# Side-chain swaps in a nanobody against a zinc-transporting ATPase

The target was a zinc-transporting ATPase from Flavobacteriia, possibly a single domain of it.

Target sequence: MKTRILLWVALSFFGLTTASAQQAPNKNKKVEFAVGGNCEQCKARIEKAAYSVKGVKSANWNIKSGNMTLIFDERKCSESDVQKAIAKVGHDAGKERADDEVYNKLHLCCLYQRLP

Starting nanobody, numbered sequentially along the chain: QVQLVESGGGLVQAGGSLRLSCAASGRTDSIIAMGWFRQAPGKEREIVGAINWDTGSTYYADSVRGRVTISRDYAQNTVYLQMNSLKPEDTAVYYCAADLLPSGGSYRSYRYGDYWGQGTQVTVSS

Predicted structure:
Amino acid sequence: MKTRILLWVALSFFGLTTASAQQAPNKNKKVEFAVGGNCEQCKARIEKAAYSVKGVKSANWNIKSGNMTLIFDERKCSESDVQKAIAKVGHDAGKERADDEVYNKLHLCCLYQRLP
Amino acid sequence: QVQLVESGGGLVQAGGSLRLSCAASGRTDSIIAMGWFRQAPGKEREIVGAINWDTGSTYYADSVRGRVTISRDYAQNTVYLQMNSLKPEDTAVYYCAADLLPSGGSYRSYRYGDYWGQGTQVTVSS
């Protein structure tokens, strides 16, 4: 007589409570992103557009590197908000492409090579 | 206040090369950019490329990128357009344009420059 042992399957309680703790907003968030431009007039326009966004604390666009260094209050704005503001004045910024019609209205001295 | 004179246009075979020159005279100390535009028959004038006069930074339209080079002779107030691998579609009148530093702080035009040359014809035969 062959007696087979019954397999016992225990159902365990999976009471997984994951509390998604919301991180406190960073009042001094620092980011860097590319901005298209070629000169001091571009720098002035780019930085003015960045500072027009409520919550921006510092915006510095470096002509030689083409990079914006941005410090902002995450409670008030996002990186995307700033990139959109810069793109609205004709300068490609991070993932935001300036409208071709706005870009084409820049002064001859300010026509930079577009970002890919 | 600034006069621009283009030269170097002509007839060239497809695949050939041509160098245009634009000499500026008059109030040249105020030049902040120079550039090249072209207009084919029945088409709107379009930018070919530009150079920032002080930095040498260049822009090229997508239709010509990789085939043209803009350079400057700062001492002679002359801008050049070197065109290579020319196509029949490059047939146009080519215009030199200049931007000058604004007096009183306001720019007078967008993209089109403040001053223009008379144009030089480039014809590319197939």
């Amino acid at each position: 007589m062959k007696t087979r042992i019954l397999l016992w399957v225990a159902l365990s309680f999976f009471g997984l409570t994951t509390a998604s703790a919301q991180q406190a907003p960073n009042k001094n968030k620092k980011v860097e992103f590319a901005v298209g431009g070629n000169c001091e007039q571009c720098k002035a326009r780019i930085e003015k557009a960045a500072y027009s966004v409520k919550g921006v604390k510092s915006a510095n666009w470096n002509i030689k590197s083409g990079n914006m260094t941005l410090i902002f209050d995450e409670r008030k704005c996002s990186e995307s908000d700033v990139q959109k503001a810069i793109a609205k004045v004709g300068h490609d910024a991070g993932k935001e492409r300036a409208d071709d019609e706005v870009y084409n209205k820049l002064h001859l001295c300010c026509l930079y090579q577009r970002l890919p | 206040q600034v006069q621009l004179v283009e030269s170097g246009g002509g007839l060239v075979q497809a695949g050939g090369s041509l160098r245009l020159s634009c000499a500026a005279s008059g109030r040249t100390d105020s030049i902040i950019a120079m550039g090249w535009f072209r207009q084919a028959p029945g088409k709107e004038r379009e930018i070919v490329g530009a150079i920032n006069w002080d930095t040498g930074s260049t822009y090229y339209a997508d239709s010509v990128r990789g085939r043209v080079t803009i350079s400057r002779d700062y001492a002679q107030n002359t801008v050049y357009l070197q065109m290579n691998s020319l196509k029949p579609e490059d047939t146009a009148v080519y215009y030199c344009a200049a931007d000058l530093l604004p007096s009183g702080g306001s720019y007078r035009s967008y993209r089109y420059g403040d001053y223009w040359g008379q144009g030089t014809q480039v014809t590319v035969s197939s």

All structures and outcomes here came from computed predictions, and no affinity was measured.

## Round 1: Y59→N

Binder Y59, in CDR2, lay against target Y103, L111 and Q113. With Y59→N built in, the nanobody was predicted to be a looser partner, and the swap was dropped. No reliable pose emerged; asparagine probably could not cover the surface spanned by the ring.

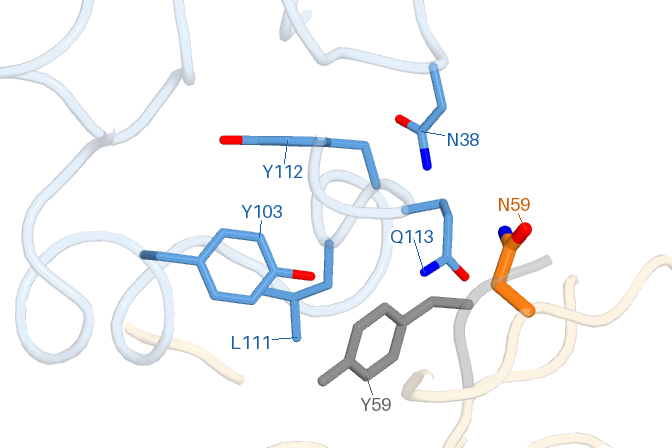
Y59→N near target Y103, L111 and Q113, with the old side chain gray, the new one orange and target residues blue. Only one of the repeated predictions is pictured each time, with dashes for its possible hydrogen bonds; the description keeps to bonds found in a majority of the models.

## Round 2: A33→F

Binder A33, in CDR1, rested on target L108 and C109. For variant A33→F, predicted affinity was far lower than for the parent sequence, the best design so far, which was retained. The complex could not be modelled with confidence, suggesting too little room for a ring.

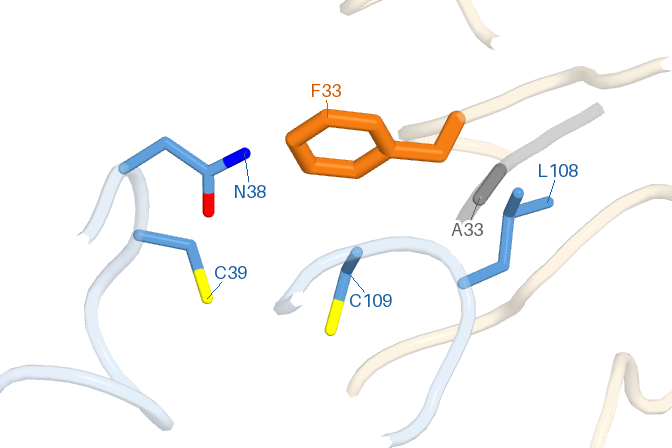
A33→F with target N38, C39, L108 and C109.

## Round 3: A33→M

Flexible methionine next replaced the same alanine beside target L108 and C109. Following A33→M, the complex showed greatly impaired predicted binding, and alanine stayed. The pose was again uncertain, so flexibility apparently did not offset the added bulk.

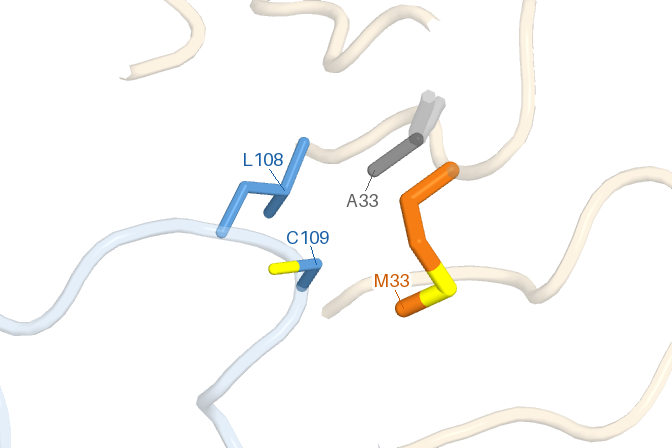
A33→M with target L108 and C109.

## Round 4: A33→V

Valine added just two methyl groups to the alanine facing target L108 and C109. The predicted outcome of A33→V for target engagement was a large loss, and it was discarded. No dependable pose was found, implying that even this enlargement crowded the site.

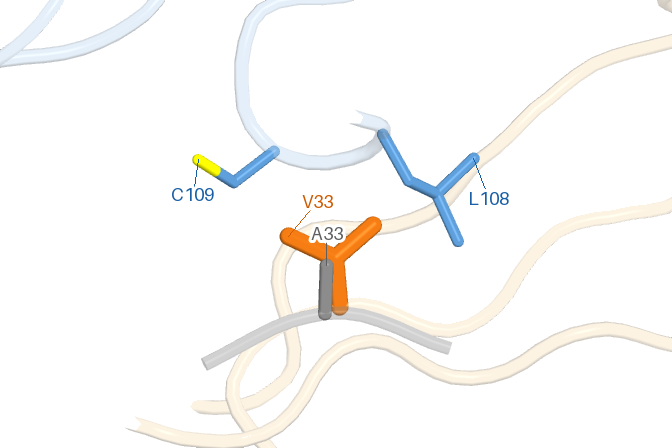
A33→V with target L108 and C109.

## Round 5: A97→F

Binder A97, at the base of CDR3, only grazed target L108. A97→F was of interest because it impaired predicted binding, leaving the parent sequence in place. The variant had no reliable pose, and the light contact may have marked a gap too small for phenylalanine.

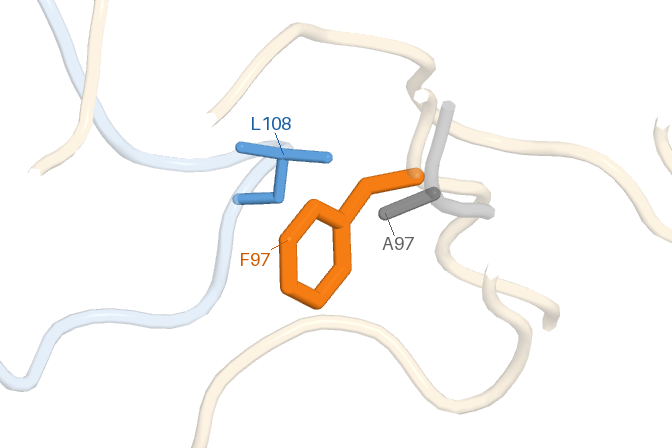
A97→F with target L108.

## Round 6: Y107→N

Binder Y107, in CDR3, brushed Q41 on a target helix. The model suggested that Y107→N left affinity about where it was, so the swap was not adopted. Asparagine made no lasting contact, and the ring had probably contributed little.

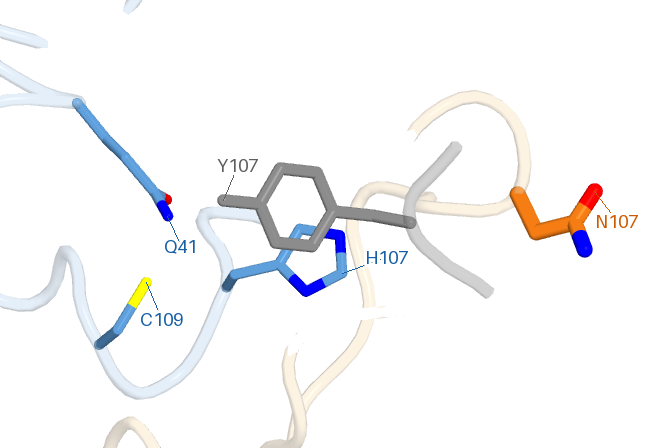
Y107→N with target Q41, H107 and C109.

## Round 7: Y107→L

Leucine then replaced the tyrosine that skimmed target Q41. With Y107→L introduced, the nanobody was predicted to be an essentially unchanged partner, and the parent sequence stood. Leucine settled against target Q41, but nonpolar contact with this polar residue apparently added little.

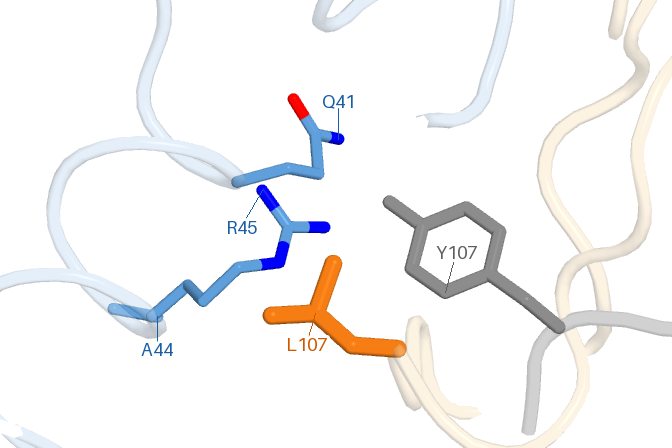
Y107→L with target Q41, A44 and R45, the old binder overlaid on the new pose.

## Round 8: D99→E

Binder D99, in CDR3, hydrogen-bonded to the backbone of target L108 and C109 and leaned on L108. For variant D99→E, predicted affinity was higher, making it the new parent sequence. Glutamate kept those contacts, added a hydrogen bond to target H107, and lay against H107 and C109. Its extra methylene probably brought the histidine within reach.

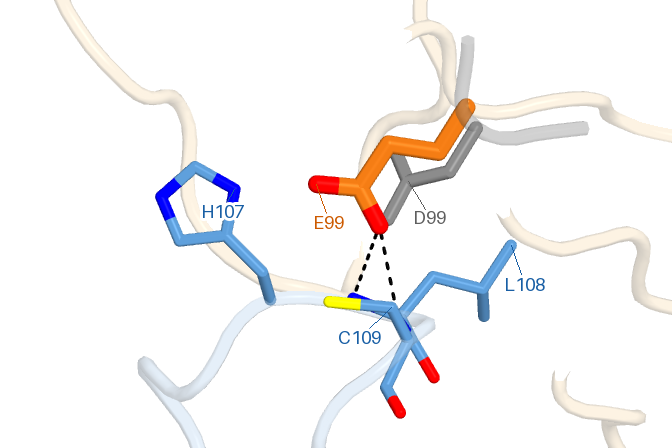
D99→E with target H107, L108 and C109.

## Round 9: Y59→I, E99→Q and R108→K

Binder Y59 now contacted target L111 and Q113, E99 held target H107 through C109, and R108 in CDR3 grazed target H107. Following the three swaps, the complex showed impaired predicted binding, and none was kept.

The pose shifted. Binder I59 touched only target Q113, Q99 kept the backbone bonds but lost target H107, and K108 brushed target Q41. Binder N52 lost its bond to the target C109 backbone. In the framework, I47 met target L111, while E44 approached the like-charged target E101. Lost bonds and repulsion may both have mattered, but no single swap could be blamed.

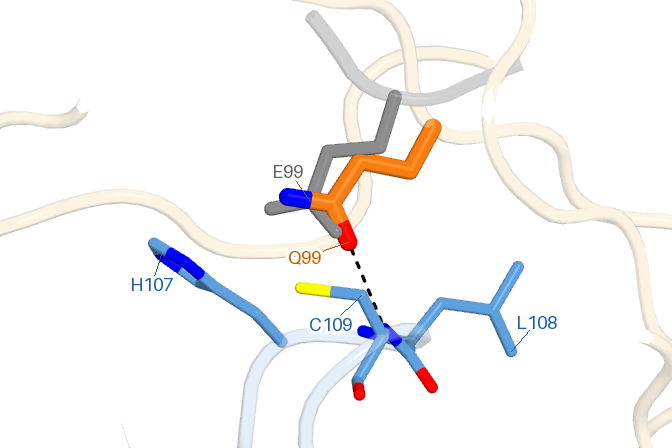
E99→Q with target H107, L108 and C109.

## Round 10: S109→F

Binder S109, in CDR3, had no consistent target contact. The predicted outcome of S109→F for engagement was a loss, so serine stayed. The ring met target R45 and the binder R108 backbone bonded to target H107, but binder E99 no longer packed against target C109. Accommodating the ring may have disturbed the central fit.

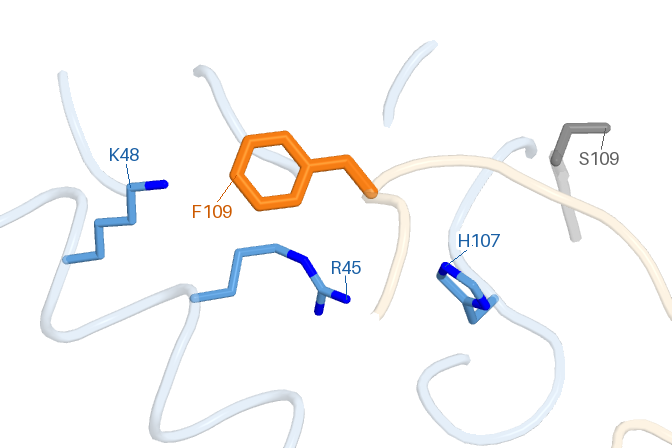
S109→F with target R45, K48 and H107, the old binder overlaid on the new pose.

## Round 11: S57→L

Binder S57, in CDR2, sat against N38 in a target loop. S57→L merited attention because it improved predicted binding, and it joined E99 in the parent sequence. Leucine contacted the same residue, so no new partner explained the gain; it may simply have buried more surface.

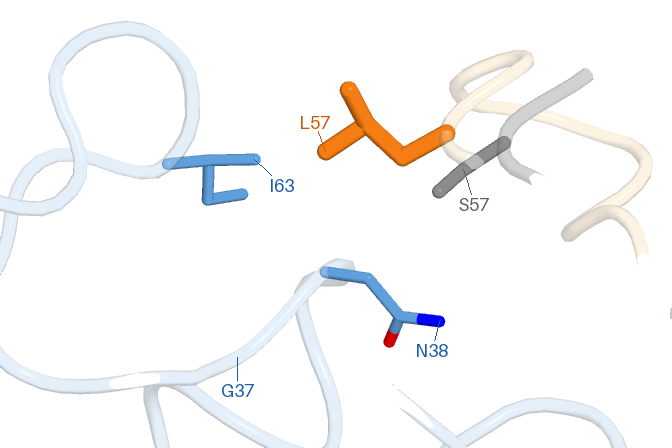
S57→L with target G37, N38 and I63.

## Round 12: A33→L, Y107→H and G113→R

Binder A33 rested on target L108 and C109, Y107 had no stable contact, and G113 in CDR3 just reached target L108. The model suggested that these swaps left affinity far lower than before, and all were dropped. No trustworthy pose remained. The loss matched earlier enlargements of A33, although the other swaps could have contributed.

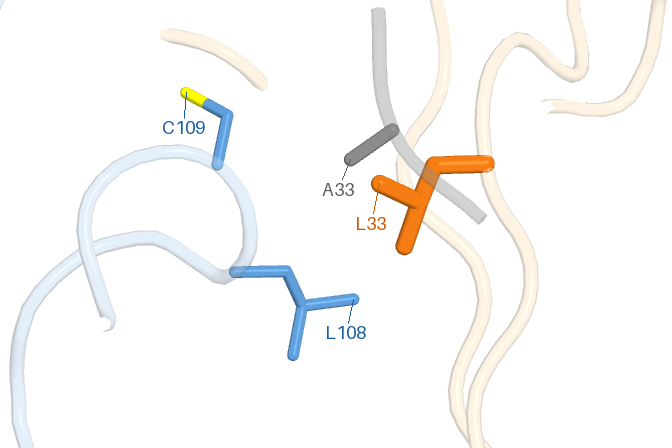
A33→L with target L108 and C109.

## Round 13: Y59→V

Binder Y59 at this stage spanned target L111, Y112 and Q113. Carrying Y59→V, the nanobody was predicted to be a much looser partner, so tyrosine was retained. Valine touched the same residues, and binder Y107 gained packing and a hydrogen bond with target Q41. However, binder N52 and T55 lost their bonds to the backbone of target C109 and N38, respectively, and T55 left target C39. The large ring probably helped seat CDR2 as a whole.

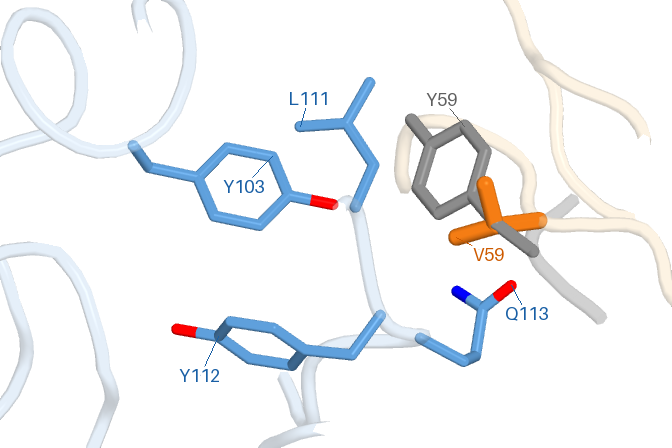
Y59→V with target Y103, L111, Y112 and Q113.

## Round 14: I32→D, E99→D and R108→K

Binder I32, in CDR1, touched target C109, E99 engaged target H107 through C109, and R108 skimmed target H107. For this variant, predicted affinity was lower than for the parent sequence, which stood. Binder D32 still met target C109 and hydrogen-bonded to Q41, binder Y107 reached target H107 and C109, and K108 had no lasting contact. Binder D99 held only target L108. Its shorter reach was a plausible cause, given round 8, but was not isolated here.

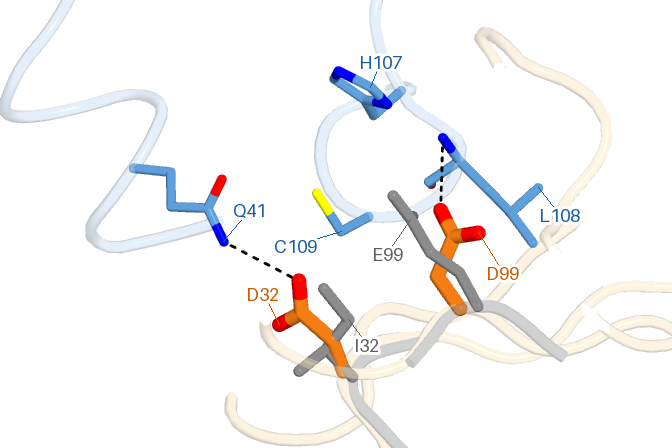
E99→D and I32→D with target Q41, H107, L108 and C109.

## Round 15: T58→S

Binder T58, in CDR2, made marginal contact with target Q113. Following T58→S, the complex showed roughly unchanged predicted binding, and the swap was not carried forward. Serine was equally marginal, while binder Y110 gained contact with target K105. The threonine methyl seemed dispensable.

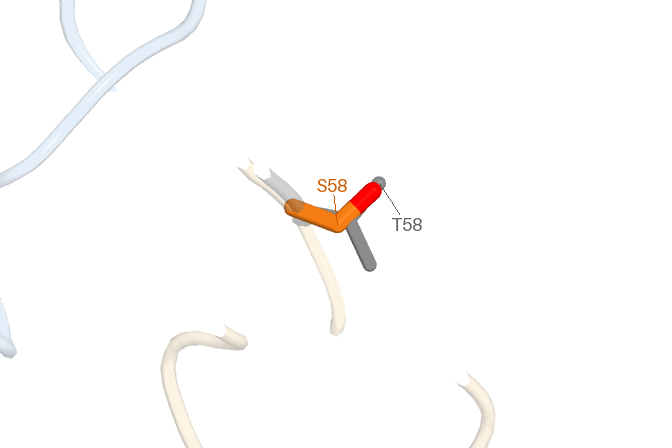
T58→S, with no target residue near enough to draw.

## Round 16: G113→F

Binder G113 lay just within reach of target L108. The predicted outcome of G113→F for engagement was a large loss, and glycine stayed. With no reliable pose, the cause was uncertain: the ring may have crowded target L108, or CDR3 may have needed glycine's backbone freedom.

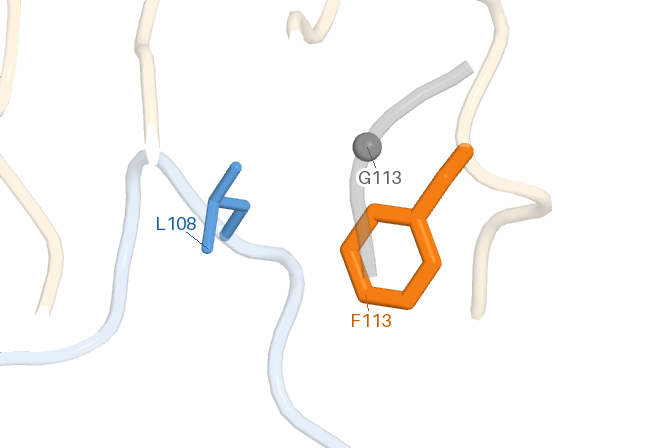
G113→F with target L108.

## Round 17: D29→S, Y107→K and Y112→E

Binder D29 in CDR1, and Y107 and Y112 in CDR3, all lacked persistent target contacts. The combination was notable because it improved predicted binding, and it became the parent sequence. Binder K107 lay against target H107, while S29 and E112 remained unengaged. Binder S109 reached target K105, and binder Y110 met target N104 and formed a backbone-to-backbone hydrogen bond with target L106. CDR3 may have settled closer, but no one swap could be credited.

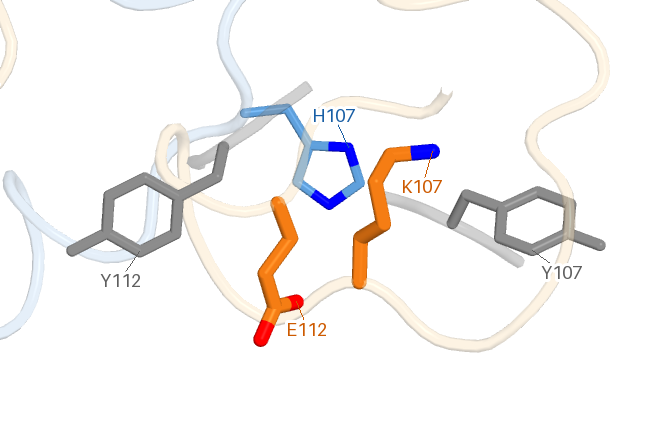
Y112→E and Y107→K with target H107.

## The resulting design

The best design came from round 17 and carried D29→S, S57→L, D99→E, Y107→K and Y112→E. Its predicted binding was far better than that of the starting nanobody, and its interface was modelled with confidence.

Final sequence: QVQLVESGGGLVQAGGSLRLSCAASGRTSSIIAMGWFRQAPGKEREIVGAINWDTGLTYYADSVRGRVTISRDYAQNTVYLQMNSLKPEDTAVYYCAAELLPSGGSKRSYREGDYWGQGTQVTVSS

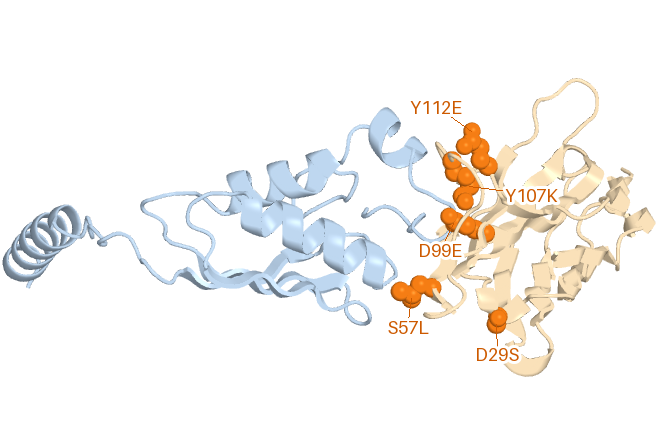
The final complex, with the target pale blue, the binder pale orange and side chains that differ from the start as orange spheres.

## What the predictions favored

The interface centered on the target loop from H107 to Q113. Binder A33, F37, A50 and Y110 surrounded target L108, while binder I32 and N52 met target C109, and Y60 and R65 met target Q113. In the binder, the predictions favored glutamate at 99, long enough to bond to both target H107 and the loop backbone, and a broad tyrosine ring at 59. They also preferred leucine to serine at 57, beside target N38. Lysine at 107 was favored only as tested, together with S29 and E112.

The predictions disfavored added bulk near target L108, where binder A33, A97 and G113 fared best left small. They also argued against shrinking binder Y59, shortening E99 or placing phenylalanine at 109. New contacts with target Q41 or R45 brought no predicted gain in the variants that made them, so preserving the fit around the central loop appeared to matter more.